Scientist: What is the target, and where does the binder sit?

Colleague: It is uL22, a protein of the large ribosomal subunit of Acholeplasma laidlawii. The binder, a 113-residue nanobody, is modelled against a mostly helical site. All structures and outcomes here are computed predictions, not measurements.

Scientist: The target sequence is: MEAKAIGKTIRIAPRKVRLVVDLIRGKNVKEAQAILMFTPRGASPVIAKVLDSAIANATHNLNLNPENLFVKEVWANESITMKRMLPRAKGSGHLIRKRTSHITVVVAERE

The starting nanobody is: QVQLVESGGGLVQPGRSLRLSCAASGYGSIIGYRAWYRQAPGKQRELVASIYSDGRIKYADSVKGRFTISRDNGKNTVYLQMNSLKPEDTAVYYCNVGIAIYWGQGTQVTVSS

The predicted pose of the binder on its target:
């Protein structure tokens, strides 16, 4: 049995998210959380939150033991690119492009 | 490095209340999962209550309706309000961050007449 959580439209580029999620794929949730605690990247807190939600879905919806869970799948997909025009002194504008991600975490019990 | 400071334990008579506190600090504060476990002499450590970052809460059946877990995100502190205490609640209570990752030193709770 497995449970999933999705963090939608996270304001972090997919390439940056993938650097961190690759570290937790296949790990027990205990190890995955520890890795995130010690990975000083901007993506680590948001991935930790999505993982926490996946664990909560497993424990509350499926009554699984959280100590038996592992990260079965985790990935980042591109979402929208946010475009902003910042005003500057003397009337000039500056276009900023910010990529976003959907982050999916699937946890399951080991067989 | 995560540091967990537990407080609020003590000796009380049956039927009374205690409030445990656990302040967390350090690098691992990004993990939202918090829990209280307890260990009575000669027994294995057992889950008492847990709270997830989204606010979902789970209690052991033996404490349901008597204990309440809560958190103060501004102080990075989790609480356990223990009402209607019974001698069976006597144990060392441990604060936990992450799924069984970090443990506090423990605080003794003794319920006896």
């Amino acid at each position: 049995m497995e449970a999933k959580a999705i963090g939608k439209t996270i304001r972090i580029a997919p390439r940056k998210v993938r650097l961190v999620v690759d570290l937790i794929r296949g790990k027990n949730v205990k190890e995955a959380q520890a890795i995130l605690m010690f990975t000083p990247r901007g993506a680590s807190p948001v991935i930790a939150k999505v993982l926490d939600s996946a664990i909560a879905n497993a424990t509350h919806n499926l009554n699984l033991n959280p100590e038996n869970l592992f990260v079965k799948e985790v990935w980042a997909n591109e979402s929208i690119t946010m475009k902003r025009m910042l005003p500057r002194a003397k009337g000039s504008g500056h276009l900023i492009r910010k990529r976003t991600s959907h982050i999916t975490v699937v946890v399951a019990e080991r067989e | 490095q995560v540091q967990l400071v537990e407080s609020g334990g003590g000796l009380v008579q049956p039927g009374r209340s205690l409030r445990l506190s656990c302040a967390a600090s350090g690098y691992g504060s990004i993990i939202g999962y918090r829990a209280w476990y307890r260990q009575a002499p000669g027994k294995q450590r057992e889950l008492v209550a847990s709270i997830y970052s989204d606010g979902r809460i789970k209690y052991a059946d033996s404490v349901k309706g008597r204990f309440t877990i809560s958190r103060d995100n501004g102080k990075n502190t989790v609480y356990l309000q223990m009402n209607s205490l019974k001698p069976e609640d006597t144990a060392v209570y441990y604060c936990n961050v992450g799924i069984a990752i970090y443990w506090g030193q423990g605080t003794q709770v003794t319920v006896s007449s």

I number each chain sequentially, without an antibody scheme, and every swap is in the binder. Is histidine in place of Ile31, with valine in place of Arg56, favourable for binding?

Colleague: No, it is predicted to be very unfavourable. Ile31, in CDR1, rests against target Gln33 and Met37. Arg56, in CDR2, lies along target Ala56, Asn57 and His60, and hydrogen-bonds to Asn57 and the target's Ser53 backbone. The new design has no reliable placement, and either swap could be responsible.

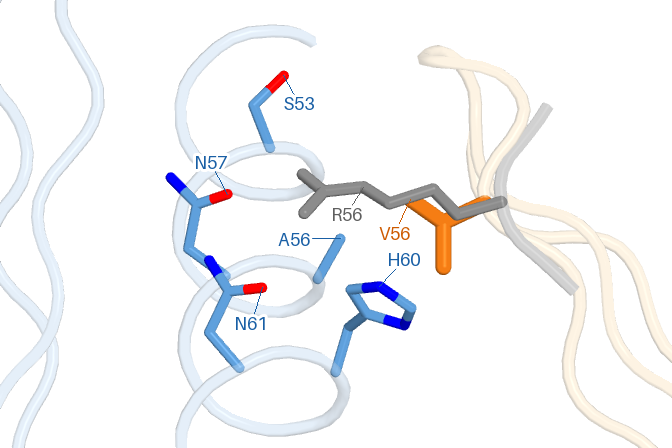
Valine in place of Arg56 near target Ser53, Ala56, Asn57 and His60, with the old side chain gray, the new one orange and target residues blue. Only one of the repeated predictions is pictured each time, with dashes for its possible hydrogen bonds; a bond that most other predictions lack is treated as absent in the text.

Scientist: Isoleucine in place of Tyr52, with tyrosine in place of Asp54, would impair recognition. True?

Colleague: True, predicted recognition suffers badly. Tyr52 contacts target Asp52, Ile55, Ala56 and His60 and hydrogen-bonds to Thr59, while Asp54 only grazes that helix. Losing one ring or crowding in another may hurt, but no dependable complex emerges to tell us which.

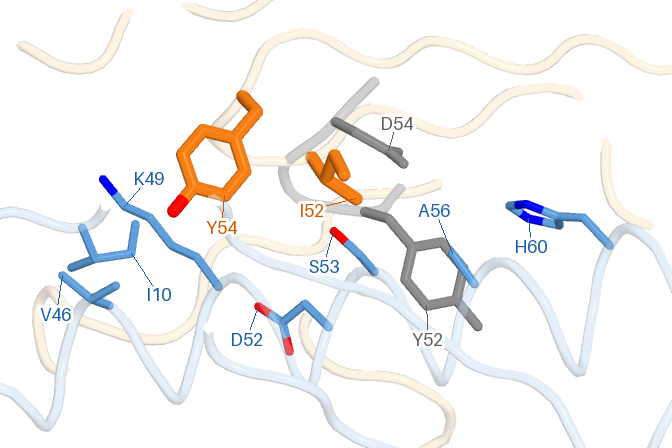
Isoleucine in place of Tyr52 and tyrosine in place of Asp54, near target Asp52, Ser53, Ala56 and His60.

Scientist: Briefly, what is the expected effect of arginine in place of Gly98?

Colleague: It is expected to diminish binding greatly. Gly98, in CDR3, just brushes target Gln33, and with arginine the binder has no convincing position. I infer that there is little room for a long, charged side chain.

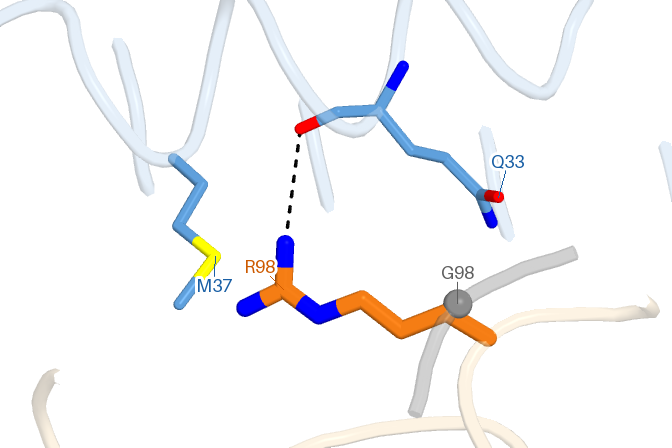
Arginine in place of Gly98, near target Gln33 and Met37.

Scientist: Were the binder to carry tryptophan in place of Tyr52, how would it fare?

Colleague: Likely on par with the starting design, which remains the best design so far. Tryptophan loses the hydrogen bond to target Thr59 and the contact with Ile55, but covers Asp52, Ala56, Thr59 and His60. A broad aromatic face may matter more than that bond.

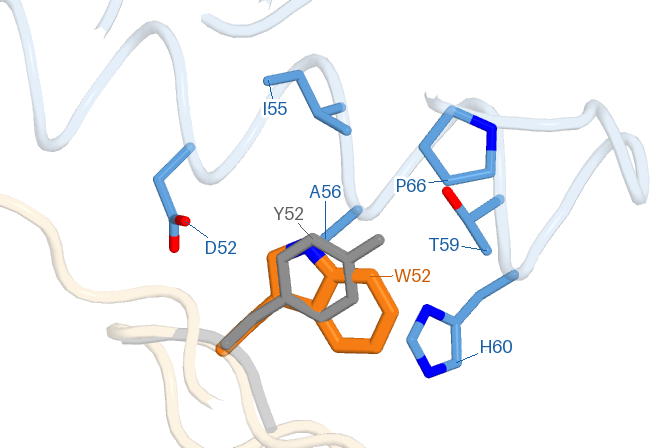
Tryptophan in place of Tyr52, near target Asp52, Ile55, Ala56, Thr59 and His60.

Scientist: Describe the change in predicted affinity with valine in place of Arg56 and threonine in place of Ala100.

Colleague: Predicted affinity falls sharply, and the binder's placement is uncertain. Valine cannot make arginine's side-chain hydrogen bonds, while branched threonine might disturb the backbone bond from position 100 to target Lys30. The two effects cannot be separated.

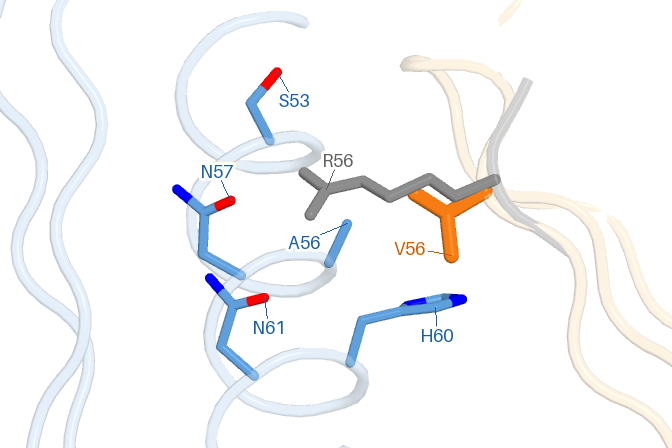
Valine in place of Arg56, overlaid on the earlier design's pose, near target Ser53, Ala56, Asn57 and His60.

Scientist: Is leucine in place of Ile31, with glycine in place of Ala100, a favourable change?

Colleague: Yes, it is predicted to be favourable, and both swaps enter the best design so far. Leucine still meets target Gln33 and Met37, and glycine keeps the backbone bond to target Lys30. Binder Ile99 gains packing against target Gln33, perhaps because CDR3 settles differently, though neither swap earns the credit alone.

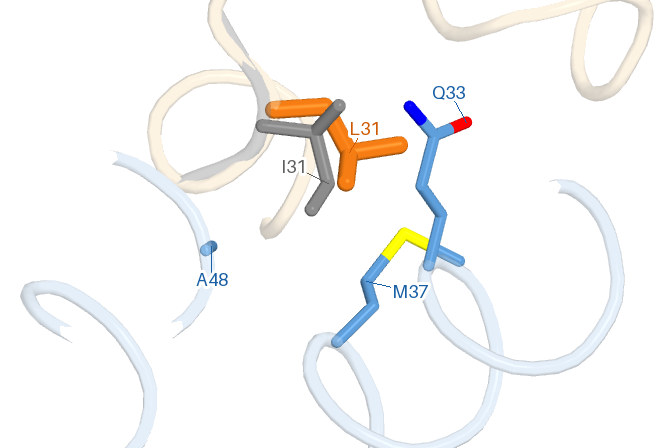
Leucine in place of Ile31, near target Gln33, Met37 and Ala48.

Scientist: Histidine in place of Gly98 would impair recognition. Is that true?

Colleague: It is, and severely so in the prediction. Glycine's glancing contact with target Gln33 gives way to a complex that cannot be placed reliably. Histidine and arginine differ in shape, so bulk seems the shared problem.

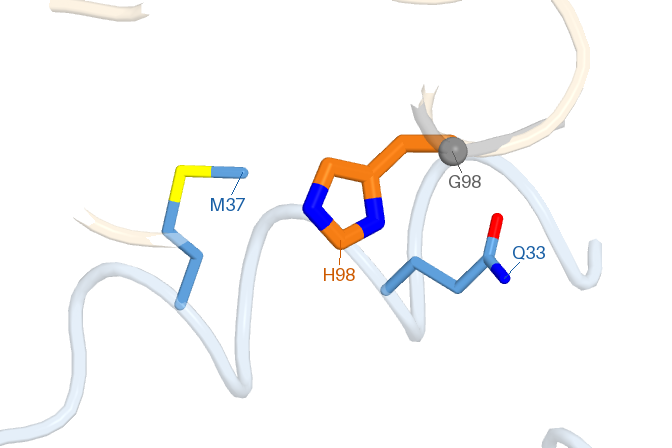
Histidine in place of Gly98, near target Gln33 and Met37.

Scientist: What should I expect from asparagine in place of Ser53 and tyrosine in place of Gly98?

Colleague: They are expected to weaken binding greatly. Asparagine keeps the backbone hydrogen bond to target Asp52 but loses serine's side-chain bond. Tyrosine reaches target Gln33 and Met37. Despite some new contacts elsewhere, binder Leu31 loses target Gln33, and binder Ile30 loses target Met37 and Pro45, suggesting that the ring competes with CDR1.

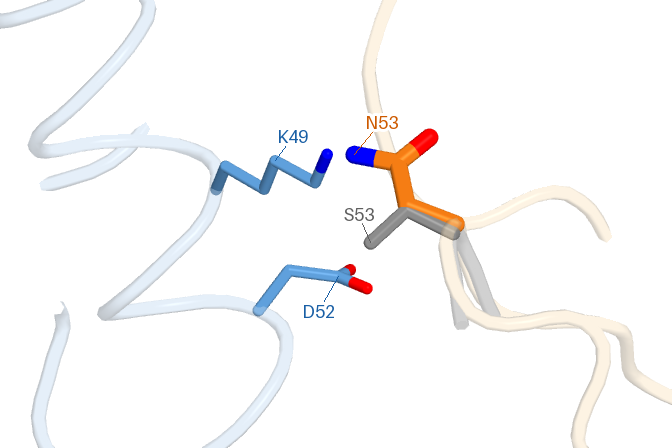
Asparagine in place of Ser53, near target Lys49 and Asp52.

Scientist: How would a design with threonine in place of Gly28 fare?

Colleague: Likely better, so it becomes the best design so far. Neither residue holds a steady contact with the target. However, binder Ile30 gains target Ala48, and binder Lys58 gains a hydrogen bond to target Asn63. Threonine may act indirectly, by making CDR1 less flexible.

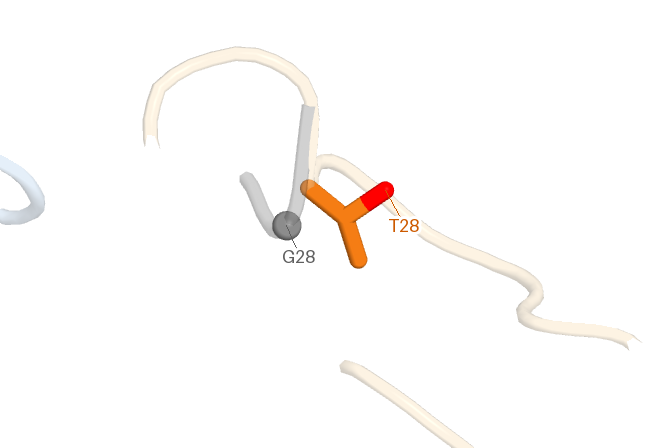
Threonine in place of Gly28, with no target residue close enough to draw.

Scientist: What happens to predicted affinity with phenylalanine in place of Ile30 and tyrosine in place of Lys58?

Colleague: Predicted affinity drops steeply. Phenylalanine keeps target Leu36, Met37 and Pro45 but loses Ser44 and Ala48. Tyrosine leans on target Thr59 and Asn63 where lysine makes hydrogen bonds. Either loss might outweigh a new bond from binder Tyr37 to target Glu67.

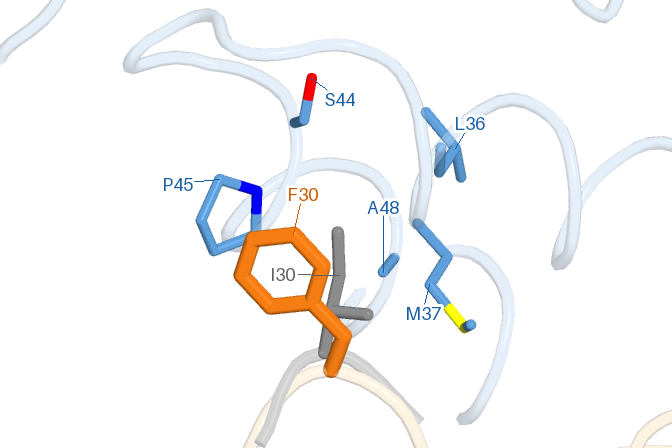
Phenylalanine in place of Ile30, near target Leu36, Met37, Ser44, Pro45 and Ala48.

Scientist: Would phenylalanine in place of Tyr33, with valine in place of Ile57, be favourable?

Colleague: The prediction is neutral, and neither swap is kept. Either ring only skims target Asp52. Position 57 bonds to target His60 through its backbone, which valine supplies too. Binder Tyr37 gains a bond to target Glu67, while binder Arg56 loses its packing against target Asn57.

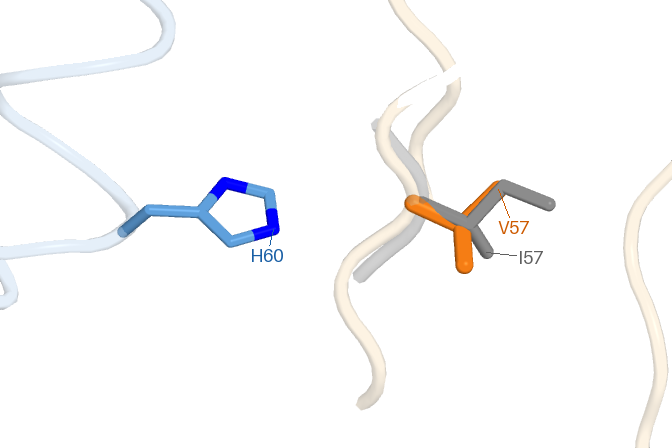
Valine in place of Ile57, near target His60.

Scientist: True or false: proline in place of Tyr102 would impair recognition.

Colleague: True, modelled recognition is far poorer. Tyrosine rests on target Met37, whereas the proline design finds no trustworthy fit. Proline both removes the aromatic ring and constrains the backbone, and either could unsettle CDR3.

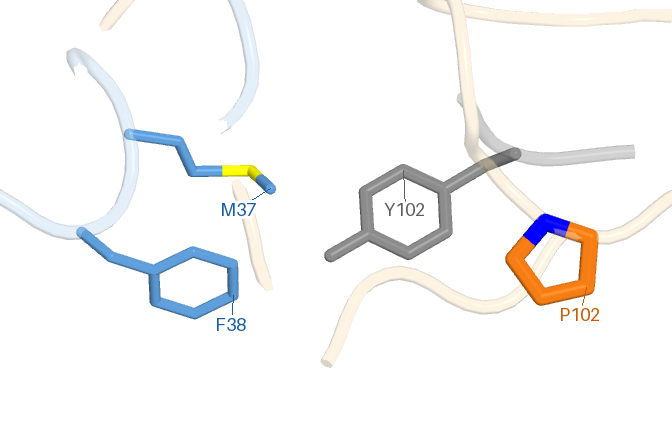
Proline in place of Tyr102, overlaid on the earlier design's pose, near target Met37 and Phe38.

Scientist: In short, what is expected of isoleucine in place of Leu31 and leucine in place of Ile101?

Colleague: They are expected to enhance binding, and both carry forward. The restored Ile31 still meets target Gln33 and Met37, while Leu101 keeps target Lys30 and gives up Gln33. Binder Thr28 now touches target Met37, and the backbone of binder Tyr33 bonds to target Asp52, although binder Lys58 loses its bond to target Asn63. These mixed changes do not clearly explain the gain.

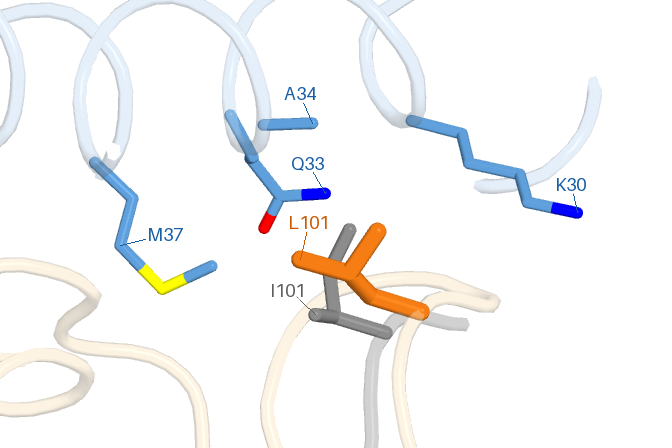
Leucine in place of Ile101, near target Lys30, Gln33, Ala34 and Met37.

Scientist: How does predicted affinity respond to alanine in place of both Ile31 and Arg56?

Colleague: Predicted affinity falls a long way, with no credible arrangement of the complex. Alanine is probably too short to replace isoleucine against target Gln33 and Met37, or arginine along target Ala56, Asn57 and His60. Which matters more is unresolved.

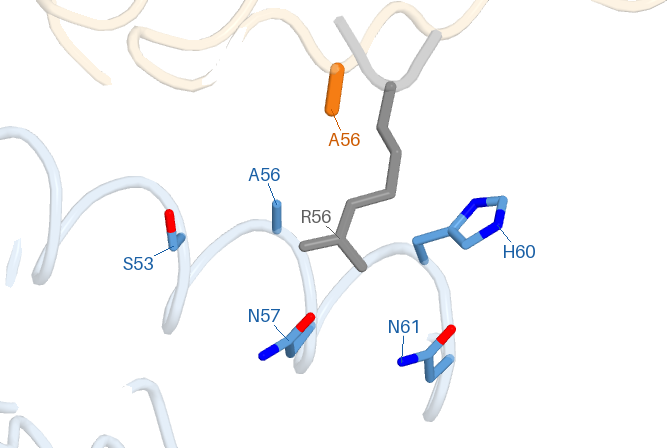
Alanine in place of Arg56, near target Ser53, Ala56, Asn57 and His60.

Scientist: Is proline in place of Tyr27 favourable for binding?

Colleague: It is predicted to be neither favourable nor harmful, so tyrosine stays. Proline retains the contact with target Met37 and loses Phe38, which suggests that reaching Phe38 adds little.

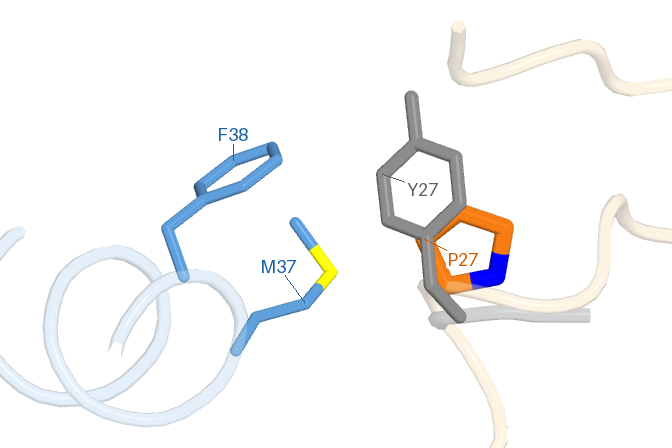
Proline in place of Tyr27, near target Met37 and Phe38.

Scientist: Leucine in place of Gly98, with valine in place of Ile99, would impair recognition. True?

Colleague: True, the predicted impairment is large. Leucine presses against target Gln33. Valine keeps target Val29, Ile55, Pro66 and Glu67 and the backbone bond to Gln33, but no longer packs against that glutamine. Binder Thr28 loses target Met37, though binder Lys58 gains contacts with target Thr59 and Asn63. Bulk at position 98 is again plausible, but the shorter valine may contribute.

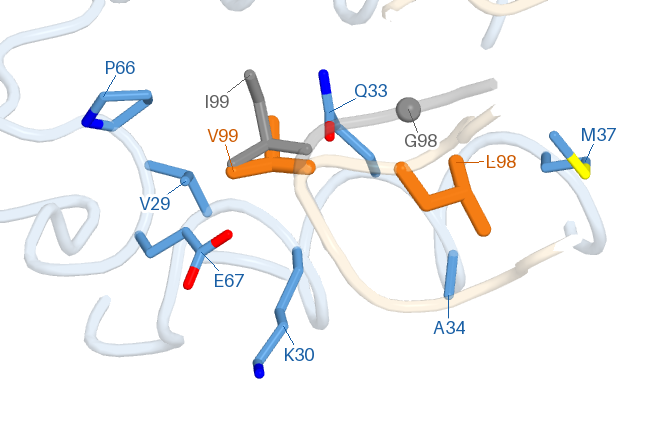
Leucine in place of Gly98 and valine in place of Ile99, near target Val29, Gln33, Met37, Pro66 and Glu67.

Scientist: What effect is expected from phenylalanine in place of Tyr52 and glutamine in place of Ile99?

Colleague: Binding is expected to be much weaker. Phenylalanine, lacking the hydroxyl, loses the bond to target Thr59 and the contact with His60. Glutamine keeps only target Ile55 of isoleucine's partners, while binder Leu101 gains target Ala34. A polar amide probably suits the largely hydrophobic patch around position 99 poorly, though the swaps are not separated.

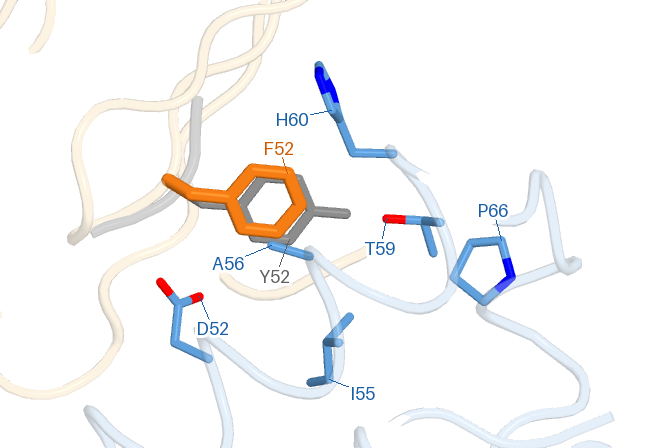
Phenylalanine in place of Tyr52, near target Asp52, Ile55, Ala56, Thr59 and His60.

Scientist: Which design is best overall?

Colleague: The one with threonine in place of Gly28, glycine in place of Ala100 and leucine in place of Ile101. It is predicted to be far better than the start, with a confidently modelled interface.

Its sequence is: QVQLVESGGGLVQPGRSLRLSCAASGYTSIIGYRAWYRQAPGKQRELVASIYSDGRIKYADSVKGRFTISRDNGKNTVYLQMNSLKPEDTAVYYCNVGIGLYWGQGTQVTVSS

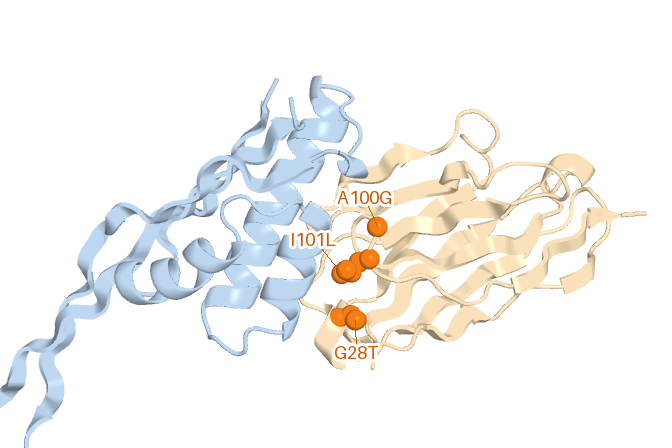
The whole final complex, with the target pale blue, the binder pale orange and side chains that differ from the start as orange spheres.

Scientist: So what does this target want from a binder?

Colleague: The predictions favour aliphatic side chains at binder positions 30 and 31 around target Met37, with binder Tyr102 alongside. They favour isoleucine at 99 against target Val29, Ile55 and Pro66. Threonine at 28 helps by itself, whereas Gly100 and Leu101 have support only from paired swaps.

Along the target helix from Asp52 to His60, they favour tyrosine or tryptophan at binder position 52, with hydrogen bonds from binder Ser53 and Arg56, although those two are never changed alone. Binder positions 27, 33 and 57 tolerate the swaps tried.

The clearest things to avoid are bulk in place of Gly98 and proline at 102. Paired swaps also caution against an aromatic ring at 30, a short side chain at 56 and a polar one at 99.